Reading an antibody interface on a family I36 peptidase inhibitor

The surface covered by this antibody Fv is a patch of strands and adjoining loops on a family I36 peptidase inhibitor from Actinomycetes. Glycines and alanines lie there among larger hydrophobic side chains, tryptophans and several acidic residues.

Target sequence, possibly one domain of the protein: MASLAIPACASGWLCLWEDANGGGRRLIFQSEGWQSLVPYGFERKTSSWRNNQPCSDAAILGDGAGGVLNLGDCAYGASMGSWDNRAVDVGA

Starting binder: VH: EVQLVESGGGLVQPGGSLRLSCAASGFTIKGYNMNWVRQAPGKGLEWVANIRFFGDRTYYVDSVRGRFTISRDNAKNSLYLQMNSLRAEDTAVYYCARDEKRKGKLYLFYIDYWGQGTLVTVSS VL: DIQMTQSPSTLSASVGDRVTITCRASQSIHSNLAWYQQKPRKAPKLLIYKASSLQSGVPSRFSGSGSGTEFTLTISSLQPDDFATYYCQQDYMTPTTFGGGTKVEIK

The two are predicted to dock like this:
């Protein structure tokens, strides 16, 4: 199988999911700058992501302890490995 | 004509301190995330530190955390690395490096331009 | 930390040869992979970003491929200017890390 279905994420948005493979609750962002995931009940819940912002728009997740994850522009992460359930804030 | 020129390298004893400077020309560093990357003689590349364009976030490799401080002076178009408690394993050429900025957005750790480096030697 | 393993560490080739260099990540980095060229006593130069995108000003004989954990840099017809050391870099998570390098030497 050369490709898998990519979960829906509207053009112009960053999408974060609670489960791998775009499963479970979804959170979407369009704003630039750092935001806490706590107000959304999403602190330490992110297990997959799709960055469907324009292909020049990188996004970053932070763990609150100096770690960051770079979510490449126009890219999809079906799982997060050592970053599973780790993010506490987002910079889109 | 992007240019990055490092200075401040030299010979220093273990436990000593050194401050590296990087003067930028051909662009304004204010809009860019900036890095220090080092290369021990005859060895590969090791990322050391990054500072966001606003200066609000800094990132370090674990081996230098607490000893090195990256900073920027946007008015002087310059990047700095303050190195304290130096050890023999910090001996390297230190490169100033810029993160790519494509289509008006900033990439992190995505280095498109490097300076020529400045040598730091930590030896008794 | 994500470990980046490059192979081979040294490669001998002649002008005109097709050269392939491999980089493997210890966990998936998706397409967050860059390739750099470094000549002796010179700073590195960016060749490829996002695993397969060619940096402006880089000759089209360079190409990159791969995603996930395994990546390749290919030089389709080696030129005298291409004898250098090549490094991969993951830019997915902190600390960003480089492979150990591949030195391409004249045969």
């Amino acid at each position: 199988m050369a490709s898998l279905a990519i979960p829906a994420c509207a053009s112009g948005w960053l999408c974060l999911w609670e489960d791998a493979n775009g499963g479970g609750r979804r959170l979407i962002f369009q704003s630039e700058g750092w935001q806490s995931l706590v107000p959304y009940g999403f602190e330490r819940k992110t297990s997959s992501w799709r960055n469907n912002q324009p292909c020049s728009d990188a996004a970053i997740l932070g763990d609150g302890a100096g770690g960051v994850l770079n979510l490449g522009d126009c890219a999809y992460g079906a799982s997060m490995g050592s970053w599973d359930n780790r993010a506490v804030d987002v910079g889109a | 004509e992007v240019q990055l020129v490092e200075s401040g390298g030299g010979l220093v004893q273990p436990g000593g301190s050194l401050r590296l400077s990087c003067a930028a020309s051909g662009f304004t560093i204010k809009g860019y995330n900036m890095n220090w990357v080092r290369q021990a003689p005859g060895k590969g590349l090791e990322w050391v530190a990054n500072i966001r364009f606003f200066g609000d976030r800094t990132y370090y490799v674990d081996s230098v955390r607490g000893r090195f401080t990256i900073s920027r002076d946007n008015a002087k178009n310059s990047l700095y690395l303050q190195m304290n408690s130096l050890r023999a394993e910090d001996t390297a050429v230190y490169y100033c490096a810029r993160d790519e900025k494509r289509k008006g957005k900033l990439y992190l750790f995505y280095i498109d331009y490097w300076g020529q480096g400045t040598l730091v030697t930590v030896s008794s | 930390d994500i470990q980046m393993t490059q192979s081979p560490s040294t490669l001998s080739a002649s002008v005109g040869d097709r050269v392939t260099i491999t980089c493997r990540a210890s966990q998936s980095i998706h397409s967050n992979l860059a390739w750099y060229q470094q000549k002796p006593r010179k700073a590195p130069k960016l060749l490829i970003y996002k695993a397969s995108s060619l940096q402006s000003g880089v000759p089209s004989r360079f190409s990159g491929s791969g995603s996930g954990t395994e990546f390749t840099l290919t030089i389709s017809s080696l030129q005298p200017d291409d004898f250098a050391t090549y490094y991969c870099q993951q830019d997915y998570m902190t600390p960003t890390t480089f492979g150990g390098g591949t030195k391409v030497e004249i045969k």

Binder residues carry the prefix H: for the heavy chain or L: for the light chain, and target residues carry none. Numbering runs sequentially along each chain and follows no antibody convention. All structures and binding outcomes here are computed, not measured. Each variant is made from, and compared with, the parent sequence, meaning the best design so far.

1. For L to D at position H:106, in CDR-H3, the predicted change in binding is a large increase. The leucine has no steady contact and the aspartate only grazes W34, so the site itself explains little. Elsewhere, H:F54 meets W34, H:F109 meets N70, and H:Y59 moves from V68 to G67, while H:K105 loses its salt bridge to E32 and H:L108 leaves I60. Replacing an idle hydrophobic side chain with a charged one may let the loop settle differently. The edit is carried forward.

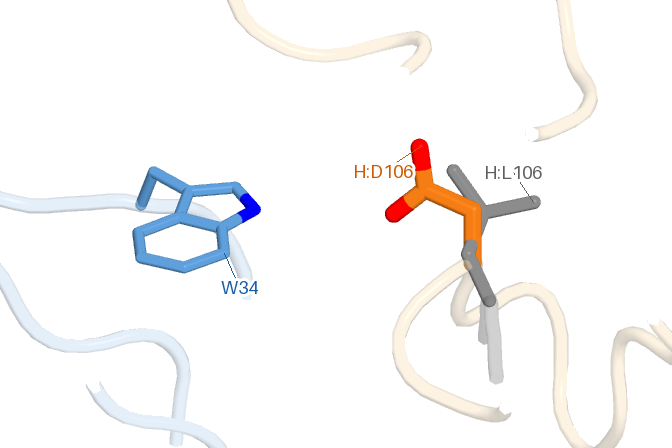
L to D at H:106 beside W34, with the old binder laid onto the new pose; in all close-ups the old side chain is gray, the new one orange and the target's residues blue. These views use one predicted model apiece and draw its polar contacts as dashes; some don't hold up in repeat predictions, and the text doesn't count them.

2. For the variant with F to Y at position H:54 and M to I at position L:93, predicted affinity declines sharply. Either ring in CDR-H2 rests against W34, either side chain in CDR-L3 lies against L69 and W83, and H:K105 gains contact with E32. These contacts do not explain the drop, and this variant alone cannot assign it to one edit. Neither is kept.

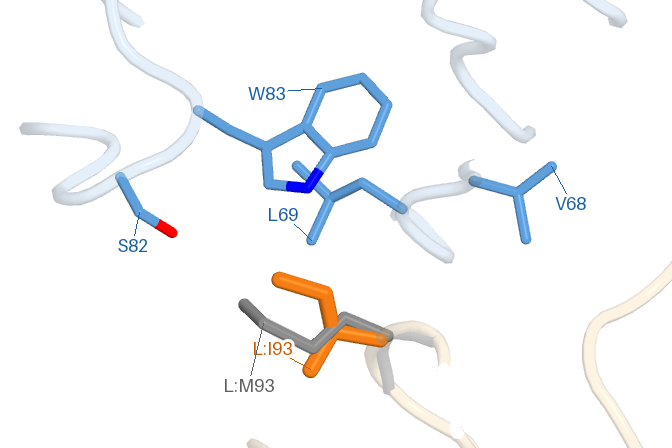
M to I at L:93, with target residues V68, L69, S82 and W83.

3. With Y to T at position L:92, in CDR-L3, the binder appears in the model to bind far less tightly. The tyrosine leans on L69 while its backbone hydrogen-bonds to that of N70. The variant cannot be placed reliably on the target, so its contacts are unknown. A short threonine plausibly fails to cover L69 as the ring does. Tyrosine stays.

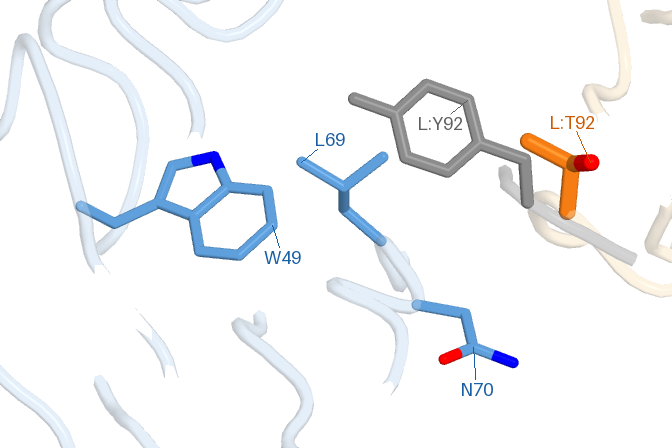
Y to T at L:92, with target residues W49, L69 and N70.

4. On changing Y to G at position H:107, in CDR-H3, predicted binding stays about where it is. The tyrosine covers A58, I60, G91 and A92 and hydrogen-bonds to the A92 backbone, whereas glycine merely brushes I60 and V68. Neighbours may compensate: H:F109 leaves V68 and N70 for A58, H:K105 also reaches A58, and H:R52 hydrogen-bonds to the G66 backbone. A residue rich in contacts can thus be replaceable. The parent sequence is unchanged.

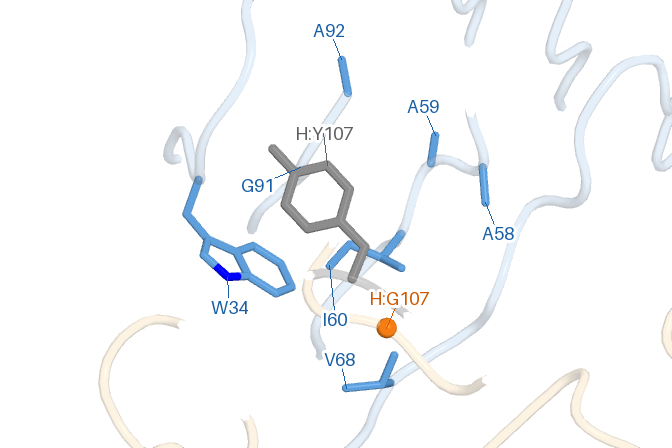
Y to G at H:107, with target residues W34, A58, A59, I60, V68, G91 and A92.

5. Next to the parent sequence, the variant with Y to Q at position H:59 is predicted to bind much worse. This CDR-H2 tyrosine lies over G66 and G67, and no dependable binding geometry emerges with glutamine. Glycines leave their backbone exposed, which probably suits a flat ring better than a flexible polar chain. The edit is dropped.

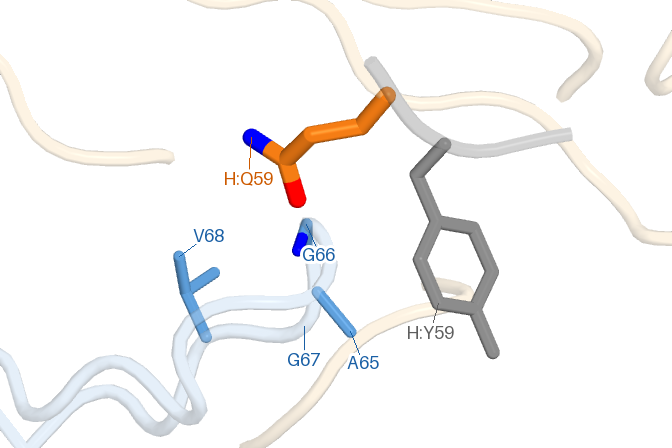
Y to Q at H:59, with target residues A65, G66, G67 and V68.

6. For R to M at position H:52 together with T to L at position H:58, both in CDR-H2, the computed change in binding is a decrease. The arginine rests on V68, while the methionine turns to W34. Threonine skims A65 and G66, leucine skims only G66, and H:K105 gains A92. Uncovering V68 may be the cost, but the edits are not separated. Both are discarded.

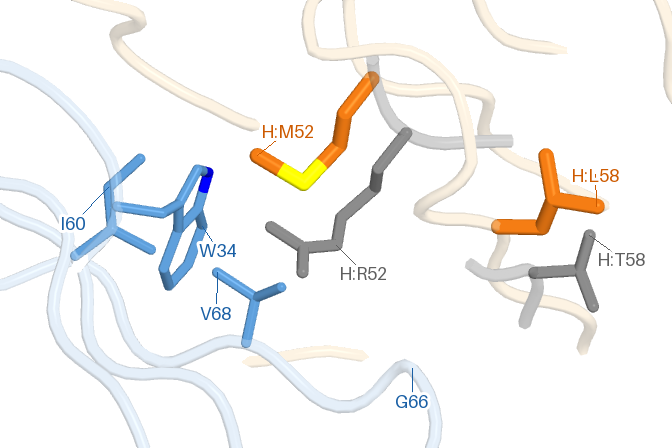
R to M at H:52 and T to L at H:58, with target residues W34, I60, G66 and V68.

7. For the variant with N to H at position L:32, in CDR-L1, modelled affinity declines. Asparagine only brushes N70 and G72; histidine presses against both and hydrogen-bonds to N70 and the G72 backbone. H:K105, H:L108 and L:H30 also gain contacts, with E32, V68 and W49 respectively, but H:F109 loses V68 and N70. The larger ring may disturb the fit around N70 by more than its bonds repay. Asparagine stays.

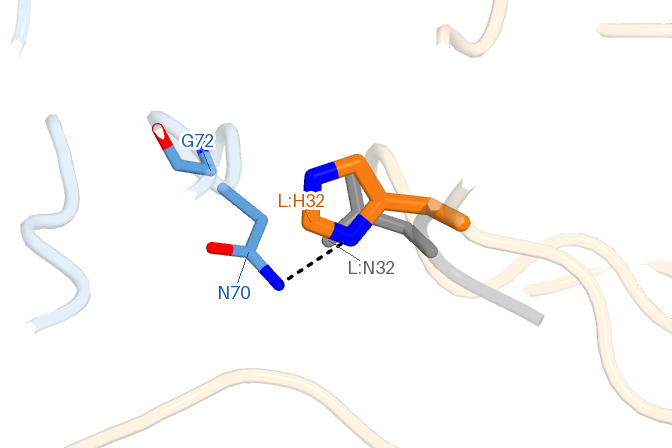
N to H at L:32, with target residues N70 and G72.

8. With M to I at position L:93 alone, the binder is expected to hold the target far less tightly. Methionine reaches L69 and W83, but the isoleucine variant has no trustworthy placement. This edit is therefore enough to account for the drop in variant 2. Isoleucine branches next to the backbone and may fit poorly where a slender, flexible chain lies comfortably. It is not kept.

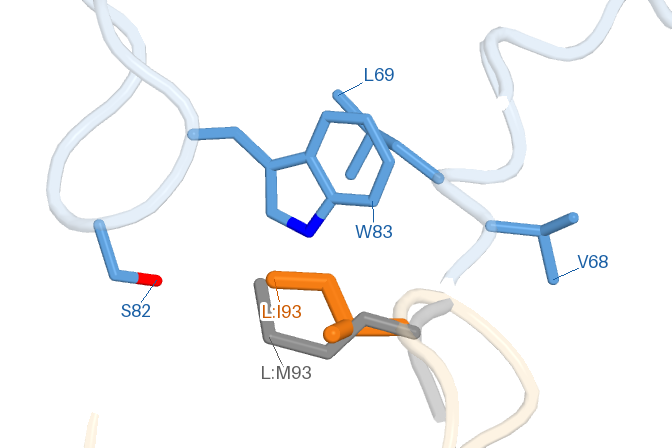
The single edit M to I at L:93, with target residues V68, L69, S82 and W83.

9. On changing M to Y at position L:93, predicted binding goes down steeply. The model cannot settle on how this variant sits, so nothing can be said of the ring's contacts. As with isoleucine, shape is a likely cause: a rigid ring may be unable to follow methionine's path along L69 and W83. Methionine stays.

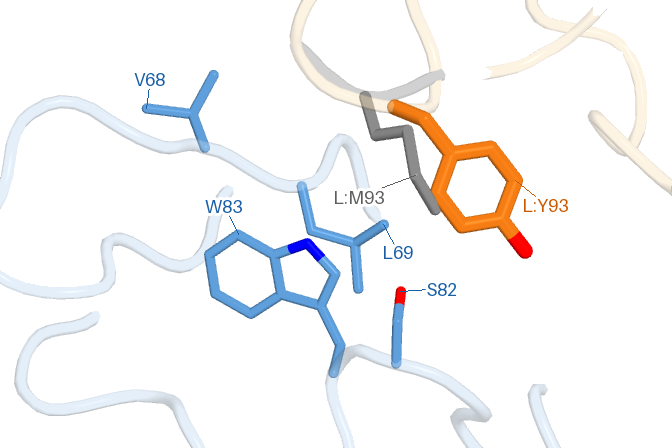
M to Y at L:93, with the variant laid onto the earlier design's pose near V68, L69, S82 and W83.

10. Next to the parent sequence, the variant with Y to G at position L:92 is computed to bind much worse. Glycine keeps the backbone hydrogen bond with N70 but loses the contact with L69. New hydrogen bonds from H:R102 to the S56 backbone and from L:N32 to the N70 backbone do not make up for the change. Together with the threonine result, this suggests that the ring itself matters. The edit is dropped.

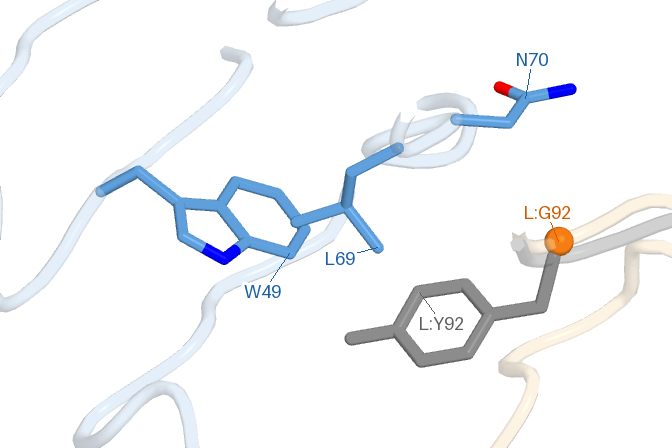
Y to G at L:92, with target residues W49, L69 and N70.

11. For F to Y at position H:54 alone, the predicted change in binding is an increase. The ring stays against W34, and new contacts form between H:Y107 and W34, H:K105 and E32, and L:H30 and W49. The added hydroxyl may suit a spot where tryptophan borders polar surface, though no hydrogen bond from it is seen. In variant 2, the isoleucine apparently masked this benefit. The edit joins the parent sequence.

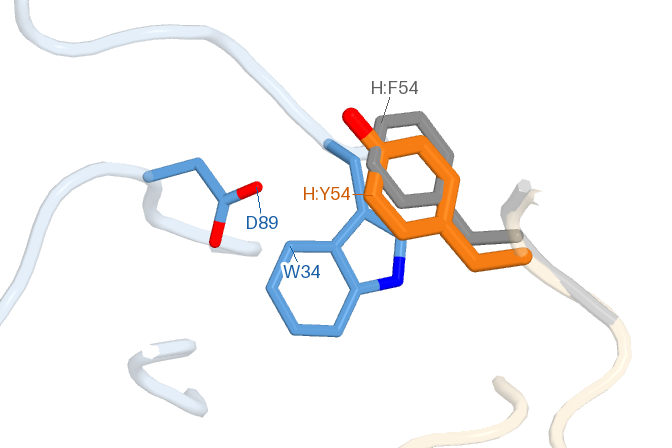
F to Y at H:54, with target residues W34 and D89.

12. For the variant with N to S at position L:32, predicted affinity declines sharply. In the current parent sequence the asparagine hydrogen-bonds to N70, which the shorter serine hardly reaches. H:Y107 loses W34 and its hydrogen bond to the G33 backbone, although H:D106 gains one to W34. Since histidine bonds to N70 and also fares worse, asparagine's size may matter more than the bond alone. Serine is not kept.

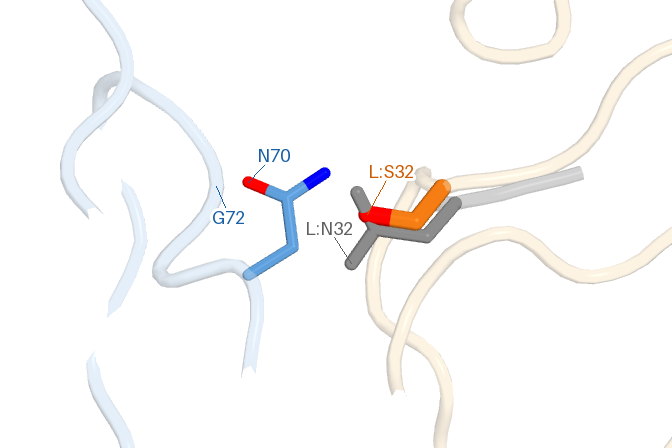
N to S at L:32, with target residues N70 and G72.

13. With K to G at position H:103 and F to L at position H:109, both in CDR-H3, the binder appears in the model to bind more tightly. The lysine's salt bridge to D57 goes, and glycine just grazes E32. Leucine keeps the phenylalanine's contact with V68 but not with N70. H:D106 gains a hydrogen bond to W34, while L:N32 and the L:D91 backbone lose theirs to N70. These mostly lost contacts do not explain the gain; smaller residues may let the loop seat more easily. Both edits are carried forward, and neither can be credited separately.

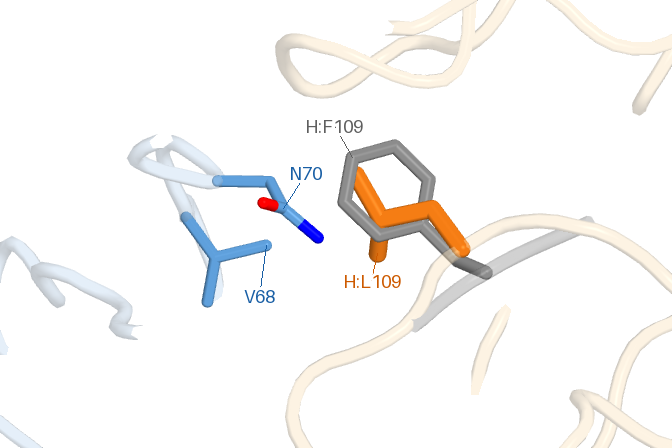
F to L at H:109, with target residues V68 and N70.

14. On changing T to I at position H:58 and M to L at position L:93, modelled binding goes down steeply. Isoleucine skims A65 and G66 just as threonine does, while leucine keeps L69 but loses W83. L:N32 and L:D91 regain their hydrogen bonds to N70, but H:Y54 loses a contact with D89 and H:R57 one with G64. Earlier results make L:93 the likelier cause, though the edits are not isolated. Neither is kept.

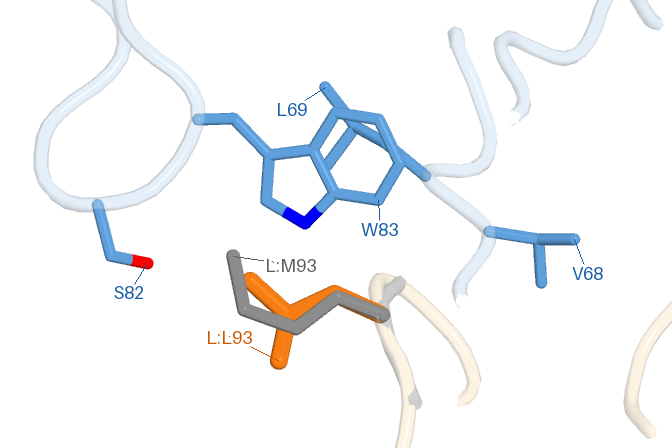
M to L at L:93, with target residues V68, L69, S82 and W83.

15. Next to the parent sequence, the variant with D to F at position L:91, in CDR-L3, is predicted to bind worse. Aspartate only brushes N70; phenylalanine hydrogen-bonds to it through the backbone, which needs no ring. H:R57 shifts from G64 to W34, H:K105 gains A92 and H:L108 gains V68, while H:Y54 leaves D89 and H:Y107 leaves W34. The added bulk may unsettle the heavy-chain loops. Aspartate stays.

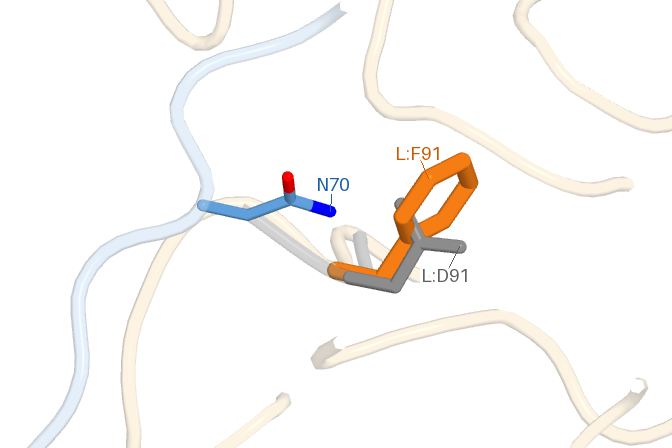
D to F at L:91, with target residue N70.

The best design overall is variant 13, which carries H:Y54, H:G103, H:D106 and H:L109 with an unchanged light chain. It has a confidently modelled interface and is predicted to bind far better than the start.

Final binder: VH: EVQLVESGGGLVQPGGSLRLSCAASGFTIKGYNMNWVRQAPGKGLEWVANIRFYGDRTYYVDSVRGRFTISRDNAKNSLYLQMNSLRAEDTAVYYCARDEKRGGKDYLLYIDYWGQGTLVTVSS VL: DIQMTQSPSTLSASVGDRVTITCRASQSIHSNLAWYQQKPRKAPKLLIYKASSLQSGVPSRFSGSGSGTEFTLTISSLQPDDFATYYCQQDYMTPTTFGGGTKVEIK

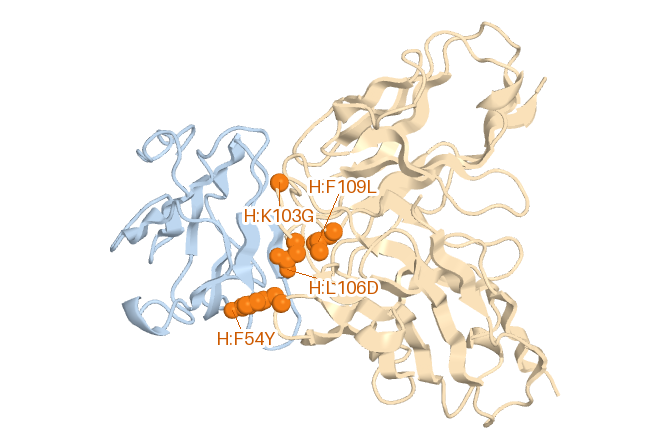
The whole final complex, with the target pale blue, the binder pale orange and the side chains that differ from the start as orange spheres.

The predictions favor a binder that follows the target from G66 to N70. That means an aromatic ring at H:59 over the glycines, tyrosine at L:92 against L69, and flexible, unbranched methionine at L:93 reaching L69 and W83. The backbones of L:Y92 and L:T94 pair with N70 and V68, and H:R52 and H:L109 cover V68. Beside N70, the preferred residues are the compact, polar L:N32 and L:D91.

Around W34, the predictions favor tyrosine at H:54 and aspartate at H:106, with the smaller pair H:G103 and H:L109 in the same loop as the aspartate. H:Y107 covers much of this area, yet glycine did about as well in an earlier parent sequence. H:R57, H:K105 and L:K50 form salt bridges with D89, D57 and D73, though no edit tests them.

The changes to avoid, by these predictions, are removing the ring at H:59 or L:92, putting branched or aromatic side chains at L:93, resizing L:32 and adding bulk at L:91. Extra hydrogen bonds to N70 are not in themselves a sign of a better design.